Student: The target is 3-hydroxymyristoyl/3-hydroxydecanoyl-(acyl carrier protein) dehydratase from Ruminobacter: MNLPDFGKSEVSENSLRIQARFPEKLDWFNGHFEYRKIFPGVGQLYVISRLAEKFFGINLNTDGVSFDTVKYNHMIFPETEAVISISVGNGSLSFVIADASDESMIYSQGKISFGK

The starting binder is an antibody Fv: VH: EVQLLESGGGLVQPGGSLRLSCAASGFTIEDYDMSWVRQAPGKGLEWVSSIDSDIGFNYYADSVKGRFTISRDNSKNTLYLQMNSLRAEDTAVYYCARILDAFVTSEEDQDVWGQGTTVTVSS VL: QAVLTQPASLSASPGASASLTCTLRSGLNVGVYTIYWYQQKPGSPPQYLLRYSSDSNKQQGSGVPSRFSGSKDASANAGILLISGLQSEDEADYYCMIWRVAAWVFGGGTKLTVL

Co-folded model of the target and the binder:
Amino acid sequence: MNLPDFGKSEVSENSLRIQARFPEKLDWFNGHFEYRKIFPGVGQLYVISRLAEKFFGINLNTDGVSFDTVKYNHMIFPETEAVISISVGNGSLSFVIADASDESMIYSQGKISFGK
Amino acid sequence: EVQLLESGGGLVQPGGSLRLSCAASGFTIEDYDMSWVRQAPGKGLEWVSSIDSDIGFNYYADSVKGRFTISRDNSKNTLYLQMNSLRAEDTAVYYCARILDAFVTSEEDQDVWGQGTTVTVSS
Amino acid sequence: QAVLTQPASLSASPGASASLTCTLRSGLNVGVYTIYWYQQKPGSPPQYLLRYSSDSNKQQGSGVPSRFSGSKDASANAGILLISGLQSEDEADYYCMIWRVAAWVFGGGTKLTVL
């Protein structure tokens, strides 16, 4: 269980906006912190990488990919409902994971570059 | 051993309907992305439709959107393609395929194709 | 403009090598796509050969001889299927494929003749 439950999506050639719920059953919540379950940053990047492949065919699990300027602003707890936005540019991809009910609340954001 | 077996092809008039079936054995169809690919006589391969195992989305080629519906029955381990409003250009051999993406880390899992079933749309 | 372009035909001698190209449309970057390769002989379904993203992310199809290999030519914006030590049984149609914008996209195919 490595991916959130996805909901409504809006996709174009260069952008994706998709609703996602992070159920407690996800393996990413297990064993990371003693006092509470948190969806770790590496899990968030895995989700972004899977979405990039599934919607744009971009393989971020390969050599020559770098994760630039990734910021983890707020923790993602079990049952969090979010909206994930991905924008594809020339040679790079940017993402935002925001709260579904208040999109000014940003869990994480960053830019991923595919070599030079 | 992993196998895919298509059935349900045949001769149909323009505007008609057919339902193709693809029986899977050796794996649980619910756990994998599944696809339909067709090949018109003397032509190359053309993707038709896919059903995603992870996020539950169905995808369609522009040429078949609104006319074809992909589905599966997990209790029968079978993939379906409902084809409505058939046209002469839909004439092809239809292949069922398990096509794995690059995030699959298991070396054991391989792409698998069926033998195909022929659909002929002719008046 | 086609997403993937393959030459319609290619000929090579037994024992030689054939380099089959799969060129991506201008504006796409081969470096981030996984290139899938299939072989098809007359009257048969396509057979999976391999996929290639990078040297650390690739898969050889089960039972596919090691003389088949995948690579990329970044300067040509192309995926490459290399067949070394060509045998008469390698005479077939070869298709490349990528996933893009919620769709699998095939190249037009290359007919390889071994003379």
């Amino acid at each position: 269980m490595n991916l959130p439950d996805f909901g409504k999506s809006e996709v174009s050639e260069n952008s994706l906006r998709i609703q996602a719920r992070f159920p407690e059953k996800l393996d990413w919540f297990n064993g990371h912190f003693e006092y509470r379950k948190i969806f770790p940053g590496v899990g968030q990047l895995y989700v972004i990488s899977r979405l990039a492949e599934k919607f744009f065919g971009i393989n971020l699990n390969t050599d020559g990919v770098s994760f630039d300027t990734v910021k983890y602003n707020h923790m993602i707890f079990p049952e969090t409902e979010a909206v994930i936005s991905i924008s594809v540019g020339n040679g790079s991809l940017s993402f935002v994971i925001a709260d579904a009910s208040d999109e000014s609340m940003i869990y994480s954001q960053g830019k991923i570059s595919f070599g030079k | 051993e992993v196998q895919l077996l298509e059935s349900g092809g045949g001769l149909v008039q323009p505007g008609g309907s057919l339902r193709l079936s693809c029986a899977a054995s050796g794996f649980t169809i619910e756990d994998y992305d599944m696809s339909w690919v067709r090949q018109a006589p003397g032509k190359g391969l053309e993707w038709v439709s896919s059903i995603d195992s992870d996020i539950g989305f169905n995808y369609y080629a522009d040429s078949v959107k609104g006319r074809f519906t992909i589905s599966r029955d997990n209790s029968k381990n079978t993939l379906y393609l409902q084809m409505n409003s058939l046209r002469a250009e839909d004439t092809a051999v239809y292949y069922c395929a398990r096509i794995l993406d690059a995030f699959v880390t298991s070396e054991e899992d391989q792409d698998v194709w069926g033998q195909g079933t022929t659909v002929t749309v002719s008046s | 403009q086609a997403v993937l372009t393959q030459p319609a035909s290619l000929s090579a001698s037994p024992g030689a090598s054939a380099s089959l190209t799969c060129t991506l449309r201008s504006g796409l970057n081969v470096g981030v796509y996984t290139i899938y390769w299939y072989q098809q002989k007359p009257g048969s379904p396509p057979q999976y050969l391999l996929r290639y993203s990078s040297d650390s992310n690739k898969q050889q199809g089960s039972g596919v001889p090691s003389r088949f290999s995948g690579s990329k030519d970044a300067s040509a914006n192309a995926g490459i299927l290399l067949i070394s030590g060509l045998q008469s049984e390698d005479e077939a149609d070869y298709y490349c494929m990528i996933w893009r914008v919620a769709a699998w996209v095939f190249g037009g195919g290359t007919k390889l003749t071994v003379l």

Where do they meet?

Tutor: The heavy chain covers the target's helix around Arg50, Glu53 and Lys54, plus nearby Phe6. The light chain reaches target Glu13 and the stretch from Glu53 to Asp63. Numbering is sequential along each chain, not an antibody scheme. Every structure and binding outcome here is computed rather than measured.

Student: What happens with heavy D33S and light T34G?

Tutor: Predicted affinity falls. Heavy Asp33 sits at the edge of target Lys54, and light Thr34 hydrogen-bonds to target Asn59. Losing the charge or the hydroxyl could matter, but the mutant has no reliable pose to check.

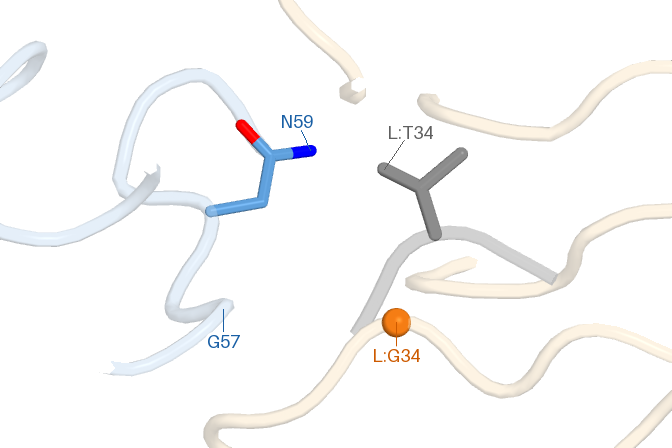
Light T34G near target Gly57 and Asn59, with the old side chain gray, the new orange and target residues blue. Dashes in these pictures mark polar contacts in a single prediction; the text follows the consensus of the predictions, so the two can differ.

Student: And heavy I55Q with heavy A102H?

Tutor: That mutant is predicted to bind worse than the start. Heavy Ile55 rests against target Phe6, Lys54 and Phe55, while heavy Ala102's backbone bonds to target Glu53. Added polarity or bulk may disturb these contacts, though the mutant's placement is uncertain.

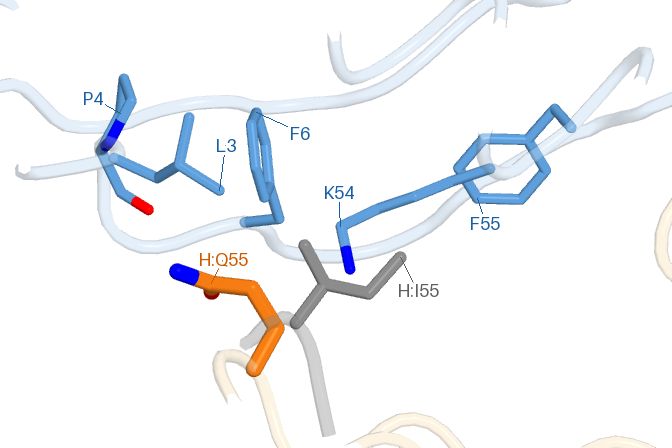
Heavy I55Q beside target Phe6, Lys54 and Phe55.

Student: What about heavy F103K?

Tutor: The swap is computed to be unfavorable. This CDR-H3 ring nestles among target Tyr46, Ser49, Arg50, Glu53 and Asn61. No dependable pose emerges, but lysine plausibly sacrifices packing and brings positive charge near Arg50.

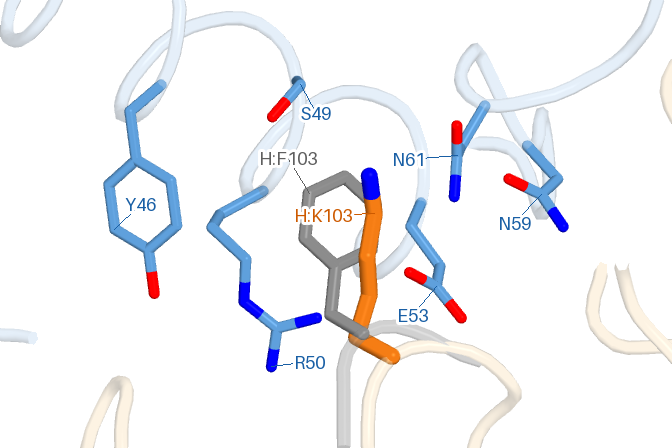
Heavy F103K among target Tyr46, Arg50 and Glu53.

Student: Heavy D33F with light N57Q?

Tutor: It is less likely to bind, by the model. One swap removes an acid near target Lys54; the other lengthens an amide that bonds to target Asn61's backbone. Without a trustworthy structure or separate mutants, either could be responsible.

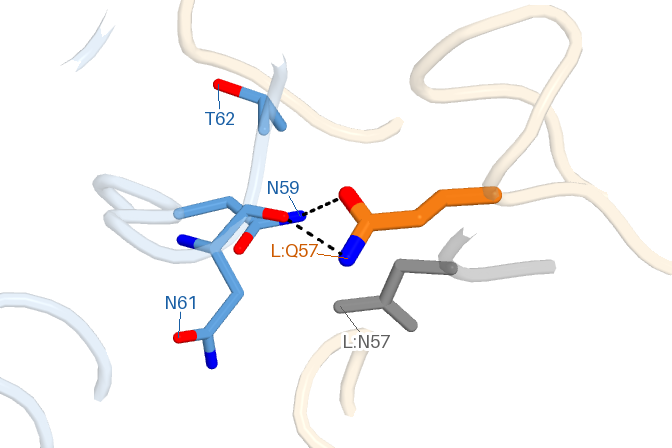
Light N57Q near target Asn59, Asn61 and Thr62.

Student: How about heavy F103I with light T34V?

Tutor: Predicted affinity is about level, so the start remains the running best. Heavy Ile103 packs against target Glu53 and Asn59, while light Val34 loses threonine's bond to Asn59. Other hydrogen bonds go too, perhaps offset by heavy Phe57 reaching target Phe6.

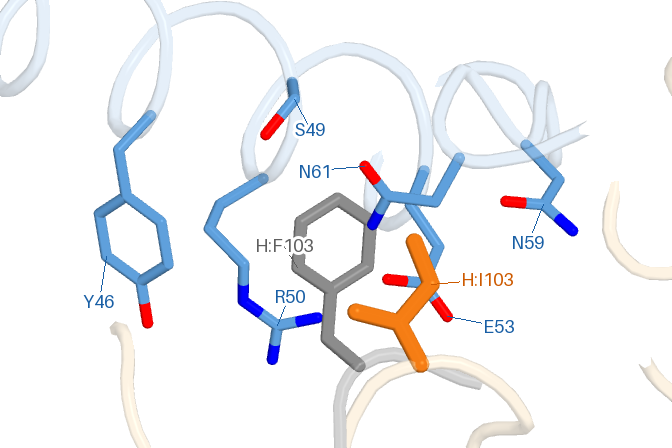
Heavy F103I with target Arg50, Glu53 and Asn59.

Student: And light V32G with light W99R?

Tutor: Predicted affinity rises, making this the running best. Light Gly32 gives up packing on target Ile58 and Phe114 but keeps its backbone bond to Asn59. In CDR-L3, Arg99 loses tryptophan's bond to target Glu53 and adds a backbone bond to Gly57, despite the like charge of nearby Lys54. Backbone fit may improve, but neither swap is isolated.

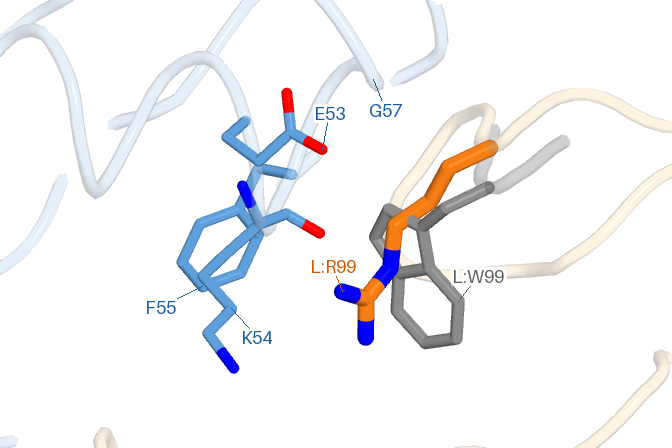
Light W99R beside target Glu53, Lys54 and Gly57.

Student: What does heavy D54A do?

Tutor: Predicted binding hardly moves, and the swap is not kept. Alanine loses salt bridges to target Arg50 and Lys54 and only grazes Leu3. Perhaps those bridges barely repay the cost of taking water off the charges.

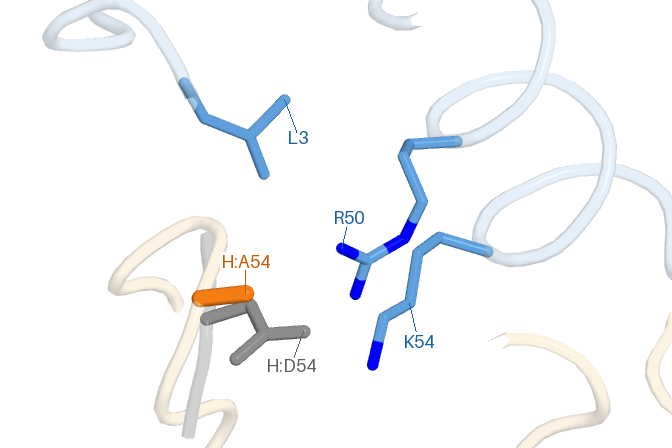
Heavy D54A near target Leu3, Arg50 and Lys54.

Student: Light Y33R with light A102I?

Tutor: The pair is predicted to strengthen binding and joins the running best. Light Arg33 trades tyrosine's packing on target Gly57 for a hydrogen bond to Phe56's backbone, a natural role for arginine. At light 102, the backbone bond shifts from target Phe55 to Lys54, and neighboring light Val101 gains contact with target Val11.

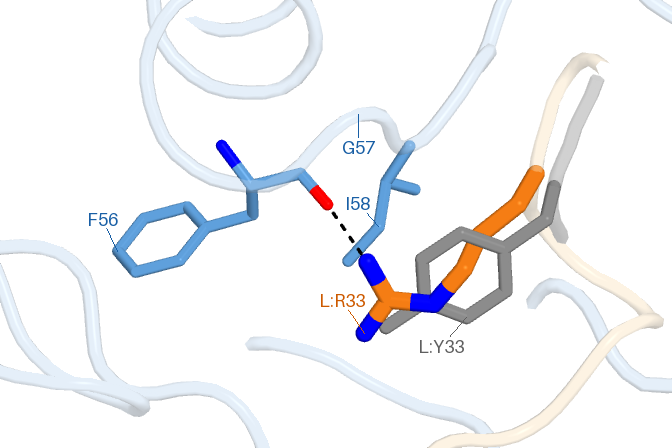
Light Y33R alongside target Phe56, Gly57 and Ile58.

Student: What about light R33Y with light R100H?

Tutor: Predicted affinity stays roughly the same, so the running best stands. Light Tyr33 returns to target Gly57, giving up the Phe56 bond. Light His100 still touches target Glu13, without arginine's salt bridge. The swaps could be neutral or could cancel.

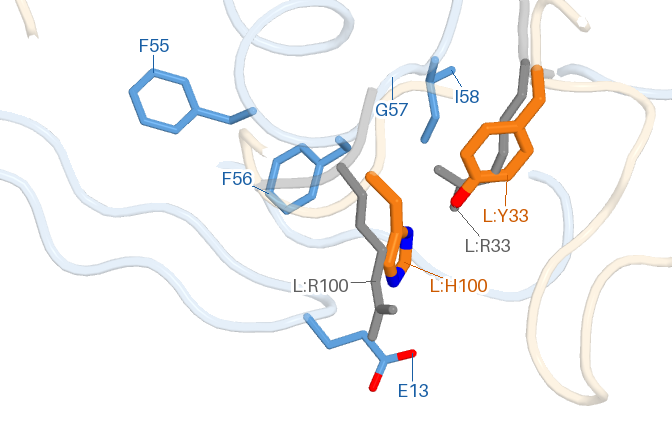
Light R33Y and R100H with target Glu13, Phe56 and Gly57.

Student: And heavy A102H with heavy F103L?

Tutor: This mutant is predicted to bind worse. Heavy His102 hydrogen-bonds to target Glu53 and Asn59, but heavy Leu103 lacks the ring's contacts with target Ser49 and Asn61. Since the mutant with isoleucine there holds level, I suspect the histidine too, though nothing separates them.

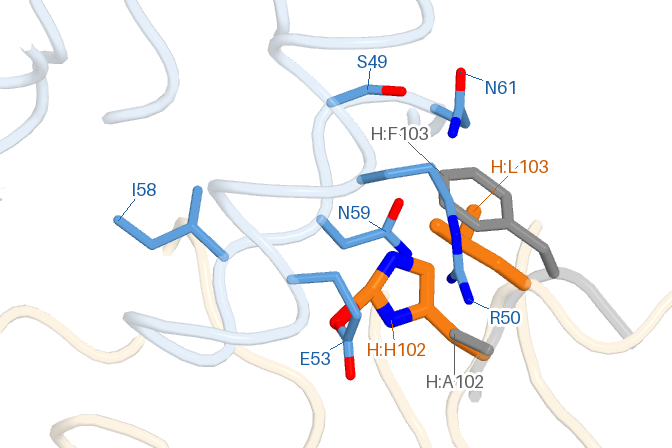
Heavy A102H and F103L among target Ser49, Glu53, Asn59 and Asn61.

Student: Heavy I55E with light G31W?

Tutor: Together they are predicted to weaken binding. Heavy Glu55 keeps target Phe6 but loses Lys54, and heavy Asp101 loses its bridge to that lysine. Light Trp31 gains contact with target Gly115. A charge may suit the Phe6 surface poorly, or tryptophan may strain CDR-L1.

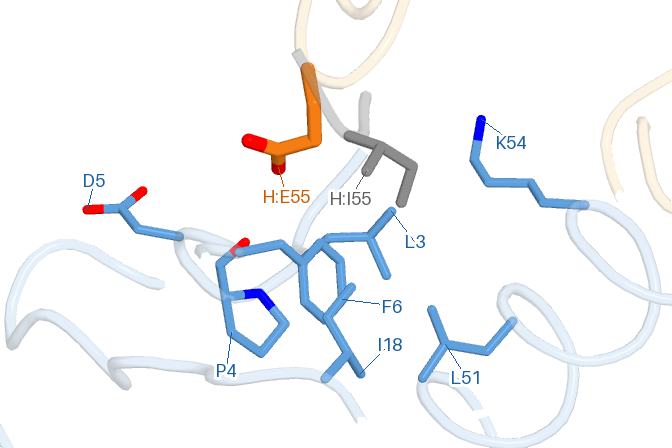
Heavy I55E near target Phe6, Leu51 and Lys54.

Student: How about heavy D33F with heavy Y59L?

Tutor: Predicted affinity falls. In the running best, heavy Asp33 forms a salt bridge with target Lys54, and heavy Tyr59 brushes target Phe55. Neither replacement holds a lasting contact. Every mutant lacking this aspartate fares worse, suggesting it matters, although each carries a second swap.

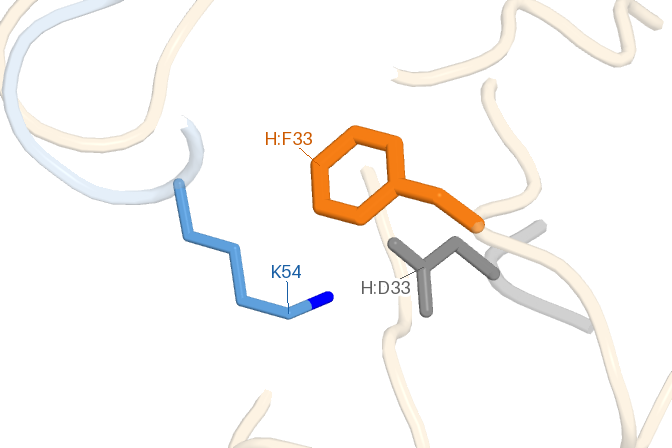
Heavy D33F beside target Lys54.

Student: And light R100H alone?

Tutor: It is computed to be favorable and becomes the running best. Histidine keeps the packing on target Glu13 and loses the salt bridge, so the contacts don't explain the gain. The earlier level mutant differs only by having light Tyr33, which suggests arginine is preferable at that position.

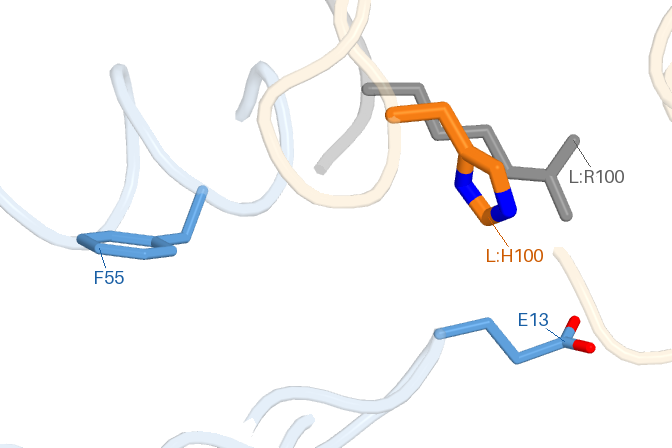
Light R100H with target Glu13 and Phe55.

Student: What about light N29G with light S56N?

Tutor: This mutant is more likely to bind, by the model, and both swaps stay. Light Gly29 drops a hydrogen bond to target Asn90. In CDR-L2, Asn56 still packs against and bonds to target Asp63, though no longer to its backbone. Meanwhile light Arg33 gains packing on target Gly57, and light Ile102 regains a backbone bond to target Lys54, so the benefit may be indirect.

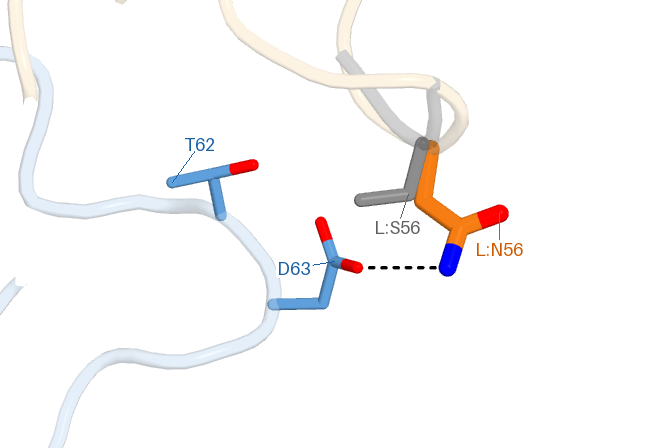
Light S56N near target Thr62 and Asp63.

Student: Which design is best overall?

Tutor: The one carrying light N29G, V32G, Y33R, S56N, W99R, R100H and A102I, with the heavy chain unchanged. It is predicted to bind far better than the start: VH: EVQLLESGGGLVQPGGSLRLSCAASGFTIEDYDMSWVRQAPGKGLEWVSSIDSDIGFNYYADSVKGRFTISRDNSKNTLYLQMNSLRAEDTAVYYCARILDAFVTSEEDQDVWGQGTTVTVSS VL: QAVLTQPASLSASPGASASLTCTLRSGLGVGGRTIYWYQQKPGSPPQYLLRYSSDNNKQQGSGVPSRFSGSKDASANAGILLISGLQSEDEADYYCMIRHVIAWVFGGGTKLTVL

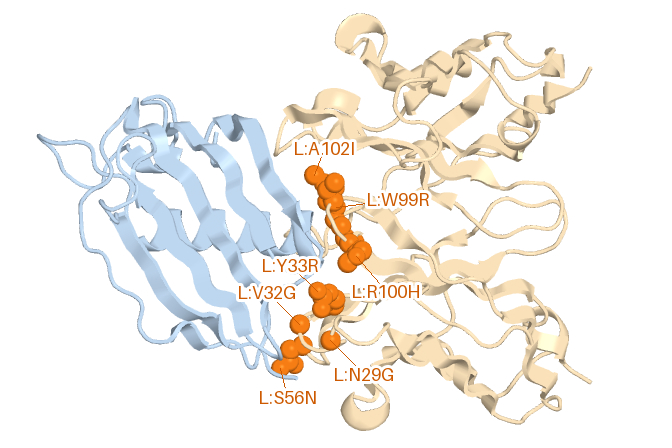
The whole final complex, target pale blue and binder pale orange, with side chains that differ from the start as orange spheres.

Student: So what does this target want?

Tutor: On the heavy chain, the predictions favor acids around target Lys54: heavy Asp33, Asp52 and Asp101, with Asp54 apparently dispensable. They also favor hydrophobic heavy Ile55 and Phe57 against target Phe6, and heavy Phe103 on the helix, where isoleucine may be tolerated.

On the light chain, they favor hydrogen bonds to the target's backbone from Lys54 to Asn59, made by light Gly32, Arg33, Thr34, Arg99, Val101 and Ile102, mostly through their own backbones. Small polar CDR-L2 side chains suit target Asn59, Thr62 and Asp63, and light His100 is preferred over arginine beside target Glu13.

They disfavor lysine at heavy 103. Less certainly, because those swaps come paired, they disfavor polar residues at heavy 55, histidine at heavy 102 and losing the acid at heavy 33.